# Fitting a nanobody to an anti-sigma factor antagonist

The surface this nanobody covers is largely helical, a mix of hydrophobic and polar side chains on an anti-sigma factor antagonist from Nonomuraea.

Target sequence: MAGLILNNRPLPGGVLIVVSGEVDATNAGQLETYIIDHCRPGEHVVLDLSAMTFMDSHGLLALLHTHDFTHRHGADLHLAAVHPMPLRVLELAGIHWALNIHPDVRQASAAISASRHHGPSRRGRCEPDRQPGSG

Starting nanobody: QVQLVESGGGLVQAGGSLRLSCAASGSSISNYVVGWYRQAPGKQRELVAAISASGLTIYADSVKGRFTLSRDNAKNTVYLQMNSLKPEDTAVYYCNVHLNGDYWGQGTQVTVSS

Backbone model:
Amino acid sequence: MAGLILNNRPLPGGVLIVVSGEVDATNAGQLETYIIDHCRPGEHVVLDLSAMTFMDSHGLLALLHTHDFTHRHGADLHLAAVHPMPLRVLELAGIHWALNIHPDVRQASAAISASRHHGPSRRGRCEPDRQPGSG
Amino acid sequence: QVQLVESGGGLVQAGGSLRLSCAASGSSISNYVVGWYRQAPGKQRELVAAISASGLTIYADSVKGRFTLSRDNAKNTVYLQMNSLKPEDTAVYYCNVHLNGDYWGQGTQVTVSS
Repeated sequence: MAGLILNNRPLPGGVLIVVSGEVDATNAGQLETYIIDHCRPGEHVVLDLSAMTFMDSHGLLALLHTHDFTHRHGADLHLAAVHPMPLRVLELAGIHWALNIHPDVRQASAAISASRHHGPSRRGRCEPDRQPGSG
Repeated sequence: QVQLVESGGGLVQAGGSLRLSCAASGSSISNYVVGWYRQAPGKQRELVAAISASGLTIYADSVKGRFTLSRDNAKNTVYLQMNSLKPEDTAVYYCNVHLNGDYWGQGTQVTVSS
């Protein structure tokens, strides 16, 4: 498989996930799982999509799951450097206006630094991560 | 801990309409993506439509303009309105919710006769 390559690194107030390759039915679940596994409650997620050259409806679903996941935990999903083809897919789906799309990672990073991401209540915080091996 | 029950399937002539319901019990689904998938005999299960907690919707190209997904959080239920049905829409339709893992209903049969 030509493959999806995923990397991550921390950002102030969030995590950067670098997505390389093409996203389709064969690997969209891998993308979703990777994002969720590397996102902590209250952390914003920035996807660097500069090397993601293709995305279909399964990729859209992964983004929708991720969007809801981050919002449940008091944070946001941000997309940076979306290629013309995946951007067109978002536009045709009619959801591009509801996502935080930025020209590049620097601007996405600035947006998460400026946002008020103290939304998670200290008392009503997110449920614990259920990954068995993480603890 | 969530149970999903699909209903509203049946036999309908081409050009007709059906409304599928996915009723959840055990846990609230209001904060999660709910999806509809379908599987025709001998084919892989395919995404039909999905709706986010905030009401964002996506649709497979084959159903755009004909199907409309909505949610009623007070009833813990998601609806798929299917209009202008075609024989190619014949399949078992499954509801899915993505909580701490994927939960699936038992499916409801939709048969569109020509």

Numbering runs sequentially along each chain, not by an antibody scheme. Every structure and every effect on binding here is computed, not measured. Each variant makes substitutions in the nanobody and is compared with the baseline, the best design so far.

## 1. N31G and A53G

Problem: Are N31G and A53G together bad news for binding?

Solution: No, the prediction is good news, and both enter the baseline. Position 31 in CDR1 stops packing against target R72 but keeps its backbone hydrogen bond there, as position 53 in CDR2 does with target D68. Binder V33 adds a backbone bond to target D68 and binder L56 reaches target H67, while binder H98 loses target E32 and H65. The glycines may let the loops settle closer.

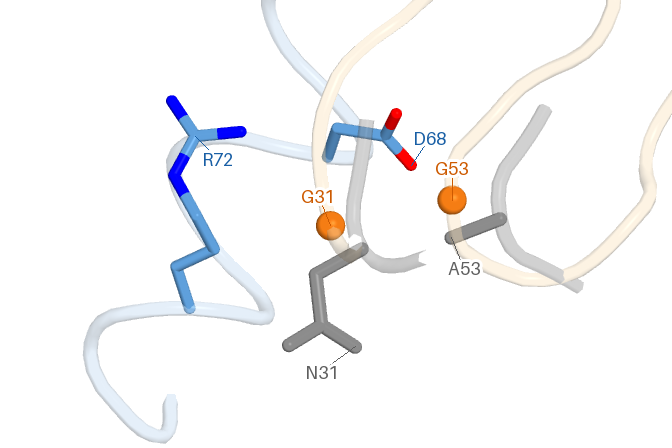
N31G and A53G near target D68 and R72, with old side chains gray, new ones orange and target residues blue. Throughout, dashed lines are the polar contacts of just the one model drawn; the text counts only contacts that most of the models share.

## 2. S52D and G53D

Problem: How does binding shift, if at all, with S52D and G53D?

Solution: Predicted binding shifts sharply downward, with no reliable pose. In the baseline, binder S52 rests on target L64 and G53 bonds to target D68. Two carboxylates beside a leucine and an aspartate are plausibly unwelcome.

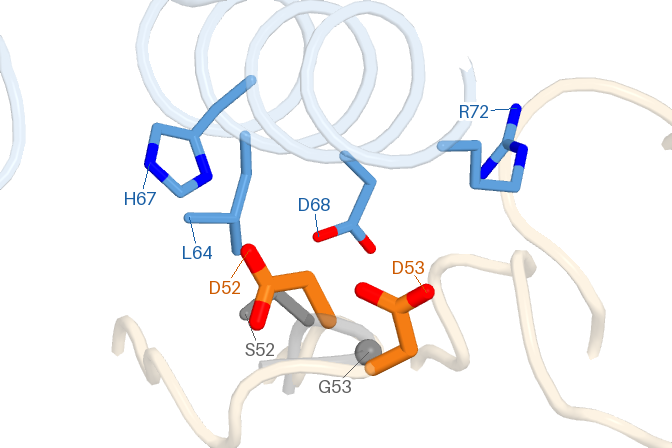
S52D and G53D laid onto the earlier pose, with target L64, H67, D68 and R72.

## 3. S52T

Problem: Is S52T a gain, a loss or neutral?

Solution: A large predicted loss. Threonine touches target D68 as well as L64, and binder H98 regains its contacts. However, binder V33 loses its bond to target D68, L56 leaves target L64, and I58 leaves target L61. One extra methyl group seems enough to unsettle the neighbours.

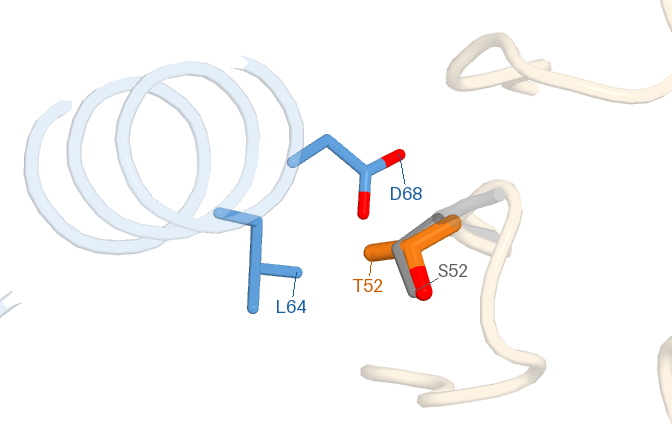
S52T beside target L64 and D68.

## 4. Y32R and T57P

Problem: How do Y32R and T57P look for binding?

Solution: Very poor in the model, which cannot place the binder with confidence. Binder Y32 lies against target R72, so arginine there could bring like charges together. T57 only grazes target A93 and I95, but proline could distort CDR2. Either may be responsible.

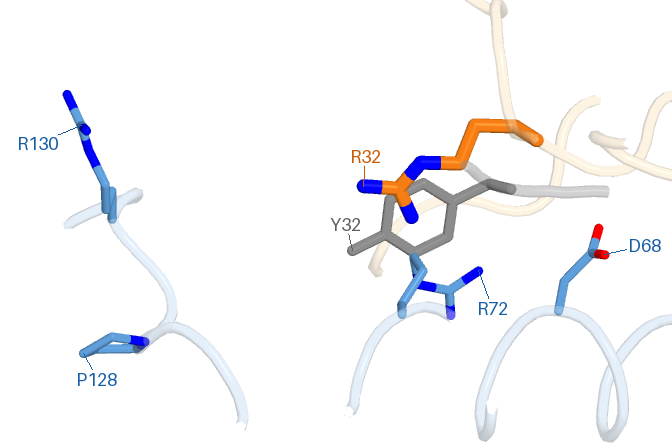
Y32R with target D68, R72, P128 and R130.

## 5. S30T and Y32L

Problem: What is the likely effect of S30T and Y32L?

Solution: A large loss is expected. Position 30, previously without a steady contact, just brushes target R72. Leucine only skims target D68 and R72, and binder V33 loses its bond to that aspartate. Tyrosine's flat ring probably supports the arginine better.

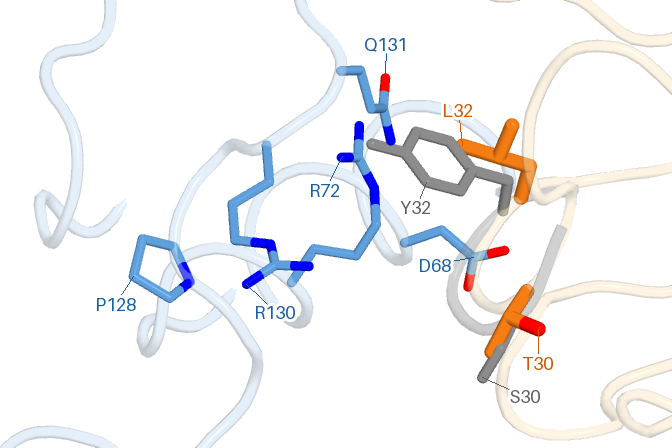
Y32L and S30T with target D68, R72 and R130.

## 6. S54A and N100D

Problem: Are S54A and N100D bad news for binding?

Solution: No, they are predicted to help, and both are kept. Position 54 stays in faint contact with target H67 and D68. Position 100 in CDR3 moves from grazing target P132 and S134 to grazing D129 and R130. Aspartate might suit that arginine, but such slight contacts do not explain the gain.

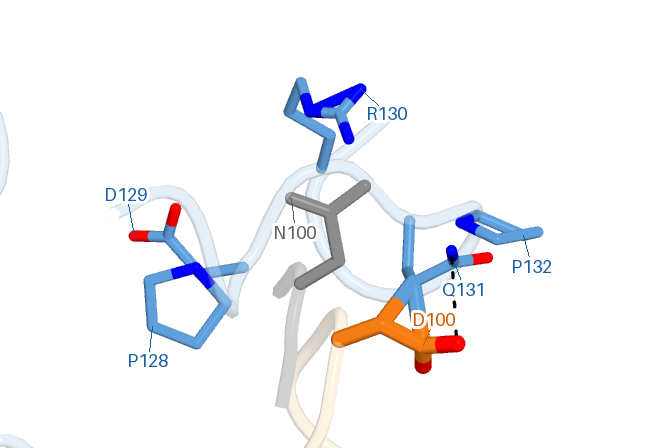
N100D near target P128 through P132.

## 7. I58M

Problem: How does binding shift, if at all, with I58M?

Solution: Predicted binding hardly shifts, so the baseline stands. This CDR2 position keeps target L60, L61 and L64 and trades I95 for S57, while binder K64 loses a hydrogen bond to the backbone of target L92. Another sizeable hydrophobic side chain apparently serves this leucine patch about as well.

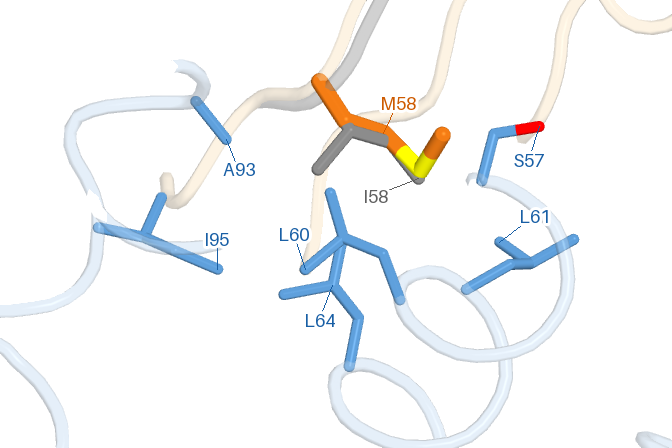
I58M among target S57, L60, L61, L64 and I95.

## 8. V33T

Problem: Is V33T a gain, a loss or neutral?

Solution: A predicted gain, and it joins the baseline. Threonine gives up valine's packing on target L64, keeps target H65 and the backbone bond to D68, and adds a side-chain hydrogen bond to D68. Binder H98 also recovers target E32 and H65. Exchanging a methyl for a hydroxyl likely satisfies the carboxylate with little change in shape.

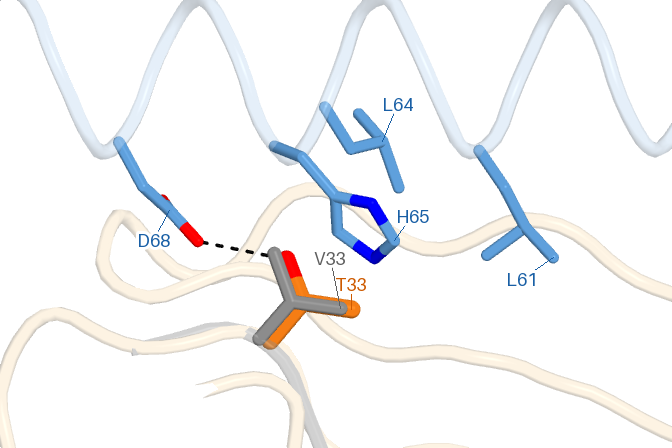
V33T with target L61, L64, H65 and D68.

## 9. S52G and G53L

Problem: How do S52G and G53L look for binding?

Solution: Very poor, by prediction. Glycine retains only a light touch on target L64, where serine packed. Leucine keeps the backbone bond to target D68 and presses on D68 and H71, and the pose moves. Lost support at 52 or added bulk at 53 could be the cause.

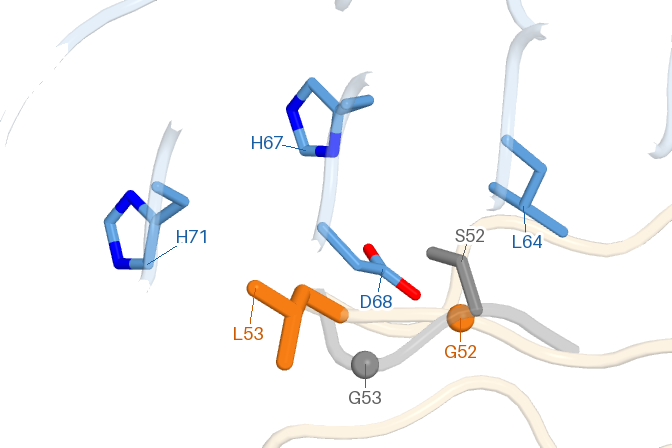
S52G and G53L with target L64, H67, D68 and H71.

## 10. L56I and D102E

Problem: What is the likely effect of L56I and D102E?

Solution: A loss is predicted. In CDR2, isoleucine keeps target L64 and A98 and adds I95, and binder Y32 gains a hydrogen bond to target R72. Position 102 has no lasting contact before or after. The added contacts do not explain the decline, though branching near the backbone may fit poorly at 56.

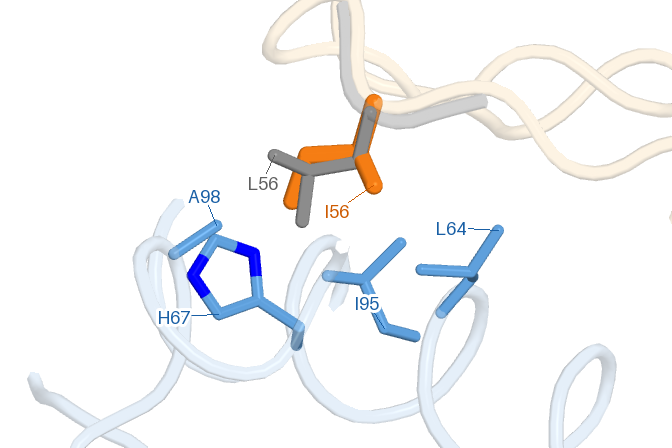
L56I with target L64, H67, I95 and A98.

## 11. G31E and I58L

Problem: Are G31E and I58L bad news for binding?

Solution: No, the model finds them neither good nor bad, and neither is kept. Glutamate adds packing against target R72 to the backbone bond, while leucine holds target L60, L61 and L64 but loses I95. Both may be harmless, or their effects may cancel.

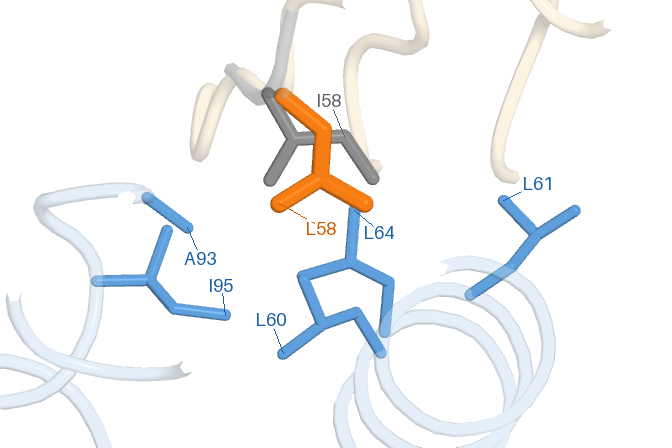
I58L with target L60, L61, L64 and I95, the old binder laid onto the new pose.

## 12. G31D and H98F

Problem: How does binding shift, if at all, with G31D and H98F?

Solution: Computed binding stays about level, and the baseline is unchanged. Aspartate packs against target R72, again with no evident reward for opposite charge. Phenylalanine loses histidine's hydrogen bonds to target E32 and H65 and scarcely reaches H65. The pose moves, and binder T33 meets target L64. Those CDR3 bonds look dispensable.

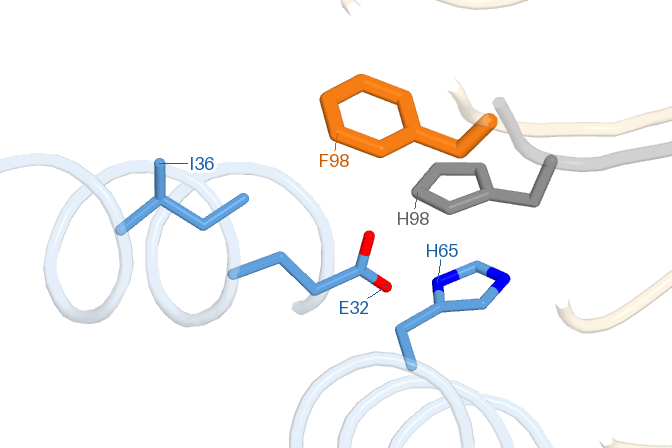
H98F with target E32, I36 and H65.

## 13. L56T and I58L

Problem: Is L56T with I58L a gain, a loss or neutral?

Solution: A predicted loss. Threonine keeps target L64 and A98 and adds I95, which position 58 gives up. Since I58L appeared in a neutral variant, suspicion falls on L56T, which brings a smaller, polar, branched side chain to a hydrophobic surface.

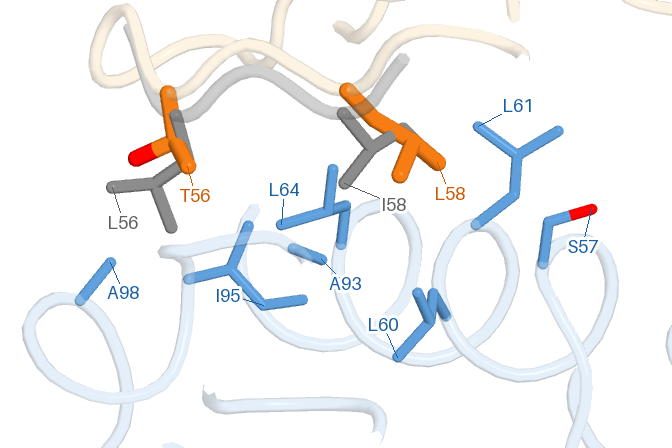
L56T and I58L with target L60, L61, L64, I95 and A98.

## 14. G31A and L56F

Problem: How do G31A and L56F look for binding?

Solution: Very poor; modelled binding deteriorates steeply. Alanine adds packing on target R72. Phenylalanine reaches target I95 and W97 besides L64 and A98, but the pose moves. Position 31 has accepted larger residues, so an oversized ring at 56 is the likelier cause.

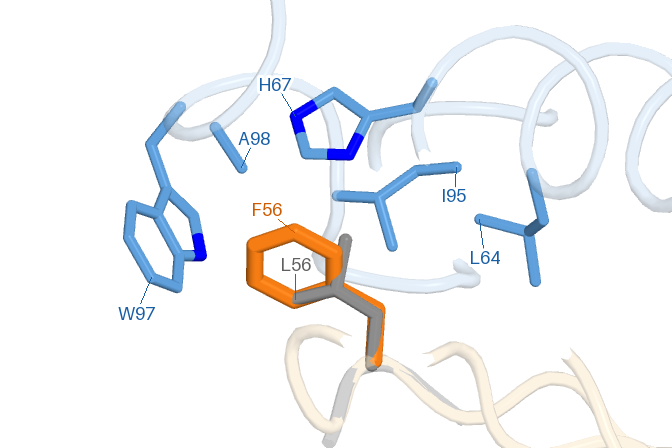
L56F with target L64, I95, W97 and A98, the old binder laid onto the new pose.

## 15. G31Y and I58T

Problem: What is the likely effect of G31Y and I58T?

Solution: A severe predicted loss, with no dependable pose. Threonine would offer target L60, L61, L64 and I95 less hydrophobic surface than isoleucine does. A bulky tyrosine where the backbone bonds to target R72 may also contribute.

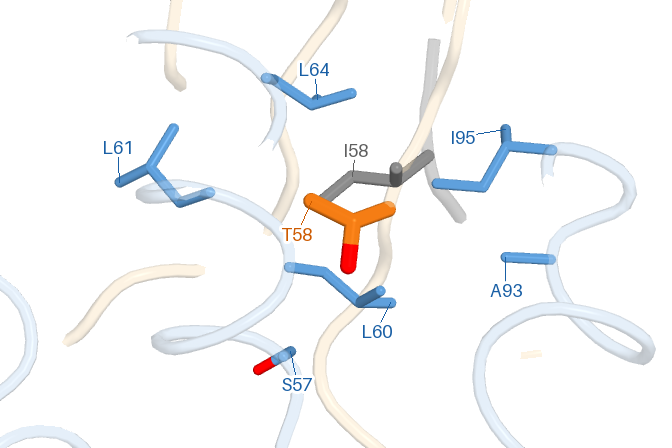
I58T with target L60, L61, L64 and I95.

## 16. G31K, H98N, L99I and D102E

Problem: Are G31K, H98N, L99I and D102E bad news for binding?

Solution: No, they are good news in the model, and all four are carried forward. Lysine keeps the backbone bond to target R72 and packs against it despite their like charges. Asparagine drops histidine's contacts with target E32 and H65, and positions 99 and 102 still have no stable partner. Binder T33 gains target L64 and L56 gains target W97. This extra packing may explain the improvement, but no single substitution can take the credit.

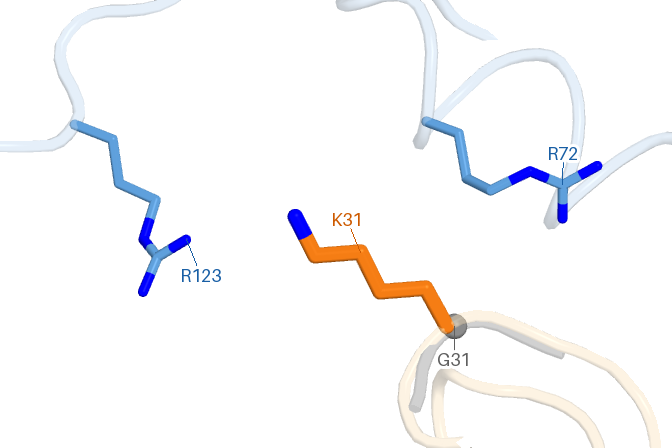
G31K with target R72 and R123.

## 17. S52R

Problem: How does binding shift, if at all, with S52R?

Solution: The prediction shifts far downward, and no trustworthy pose emerges. Although target D68 offers an opposite charge nearby, the spot where serine meets target L64 probably has no room for arginine.

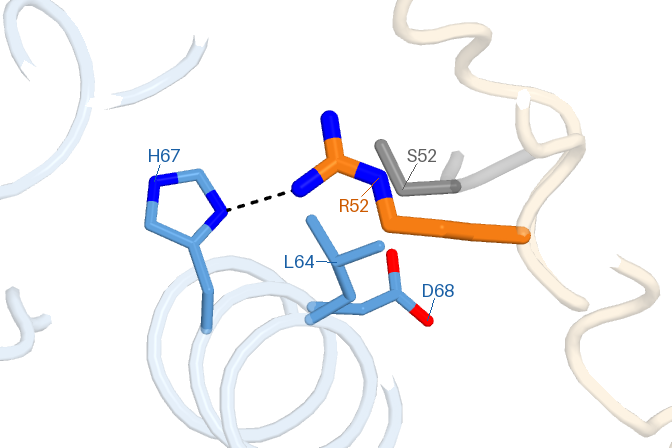
S52R with target L64, H67 and D68.

## 18. Y32S, A50Y, S52E and I58V

Problem: Is the combination of Y32S, A50Y, S52E and I58V a gain, a loss or neutral?

Solution: A large predicted loss, without a credible pose. Y32S removes the ring from target R72, and A50Y adds bulk where alanine just brushes target L61 and L64. S52E brings charge to target L64, and I58V shortens the side chain on the leucine patch. Their effects cannot be separated.

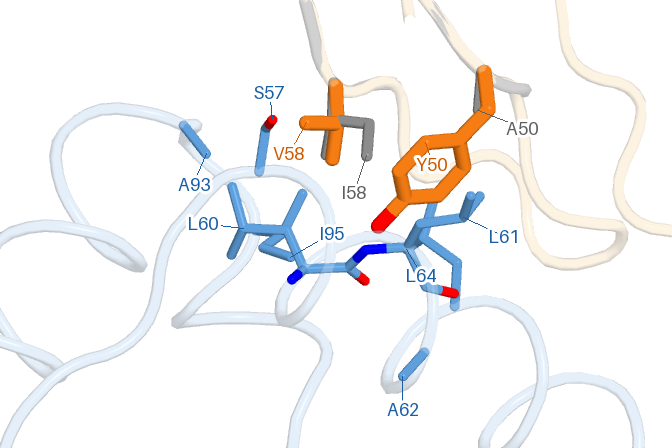
A50Y and I58V laid onto the earlier pose, with target L60, L61, L64 and I95.

## What this target wants

The best design is variant 16, which has a confidently modelled interface and is predicted to bind far better than the start. Overall it carries N31K, V33T, A53G, S54A, H98N, L99I, N100D and D102E.

Final nanobody: QVQLVESGGGLVQAGGSLRLSCAASGSSISKYTVGWYRQAPGKQRELVAAISGAGLTIYADSVKGRFTLSRDNAKNTVYLQMNSLKPEDTAVYYCNVNIDGEYWGQGTQVTVSS

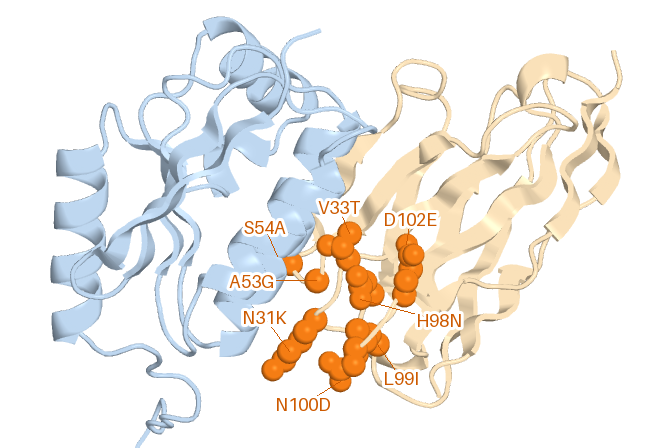
The final complex, with the target pale blue, the binder pale orange and side chains that differ from the start as orange spheres.

The predictions favor aliphatic side chains on the hydrophobic patch. Binder I58 covers target L60, L61 and L64, with methionine and apparently leucine as alternatives. Binder L56 covers target L64, W97 and A98, and framework L47 meets target S57 and L61.

On the polar side, they favor threonine at binder position 33 and glycine at 53, both hydrogen bonding to target D68, and tyrosine at 32 against target R72. Binder position 31 bonds to that arginine through its backbone and accepts varied side chains, while CDR3 appears to need no firm contact.

Above all, the predictions favor keeping binder S52, since even threonine is costly there. They also argue against bulk or charge at 53, smaller side chains at 58, and replacing Y32 or L56, although those changes were only tried alongside others.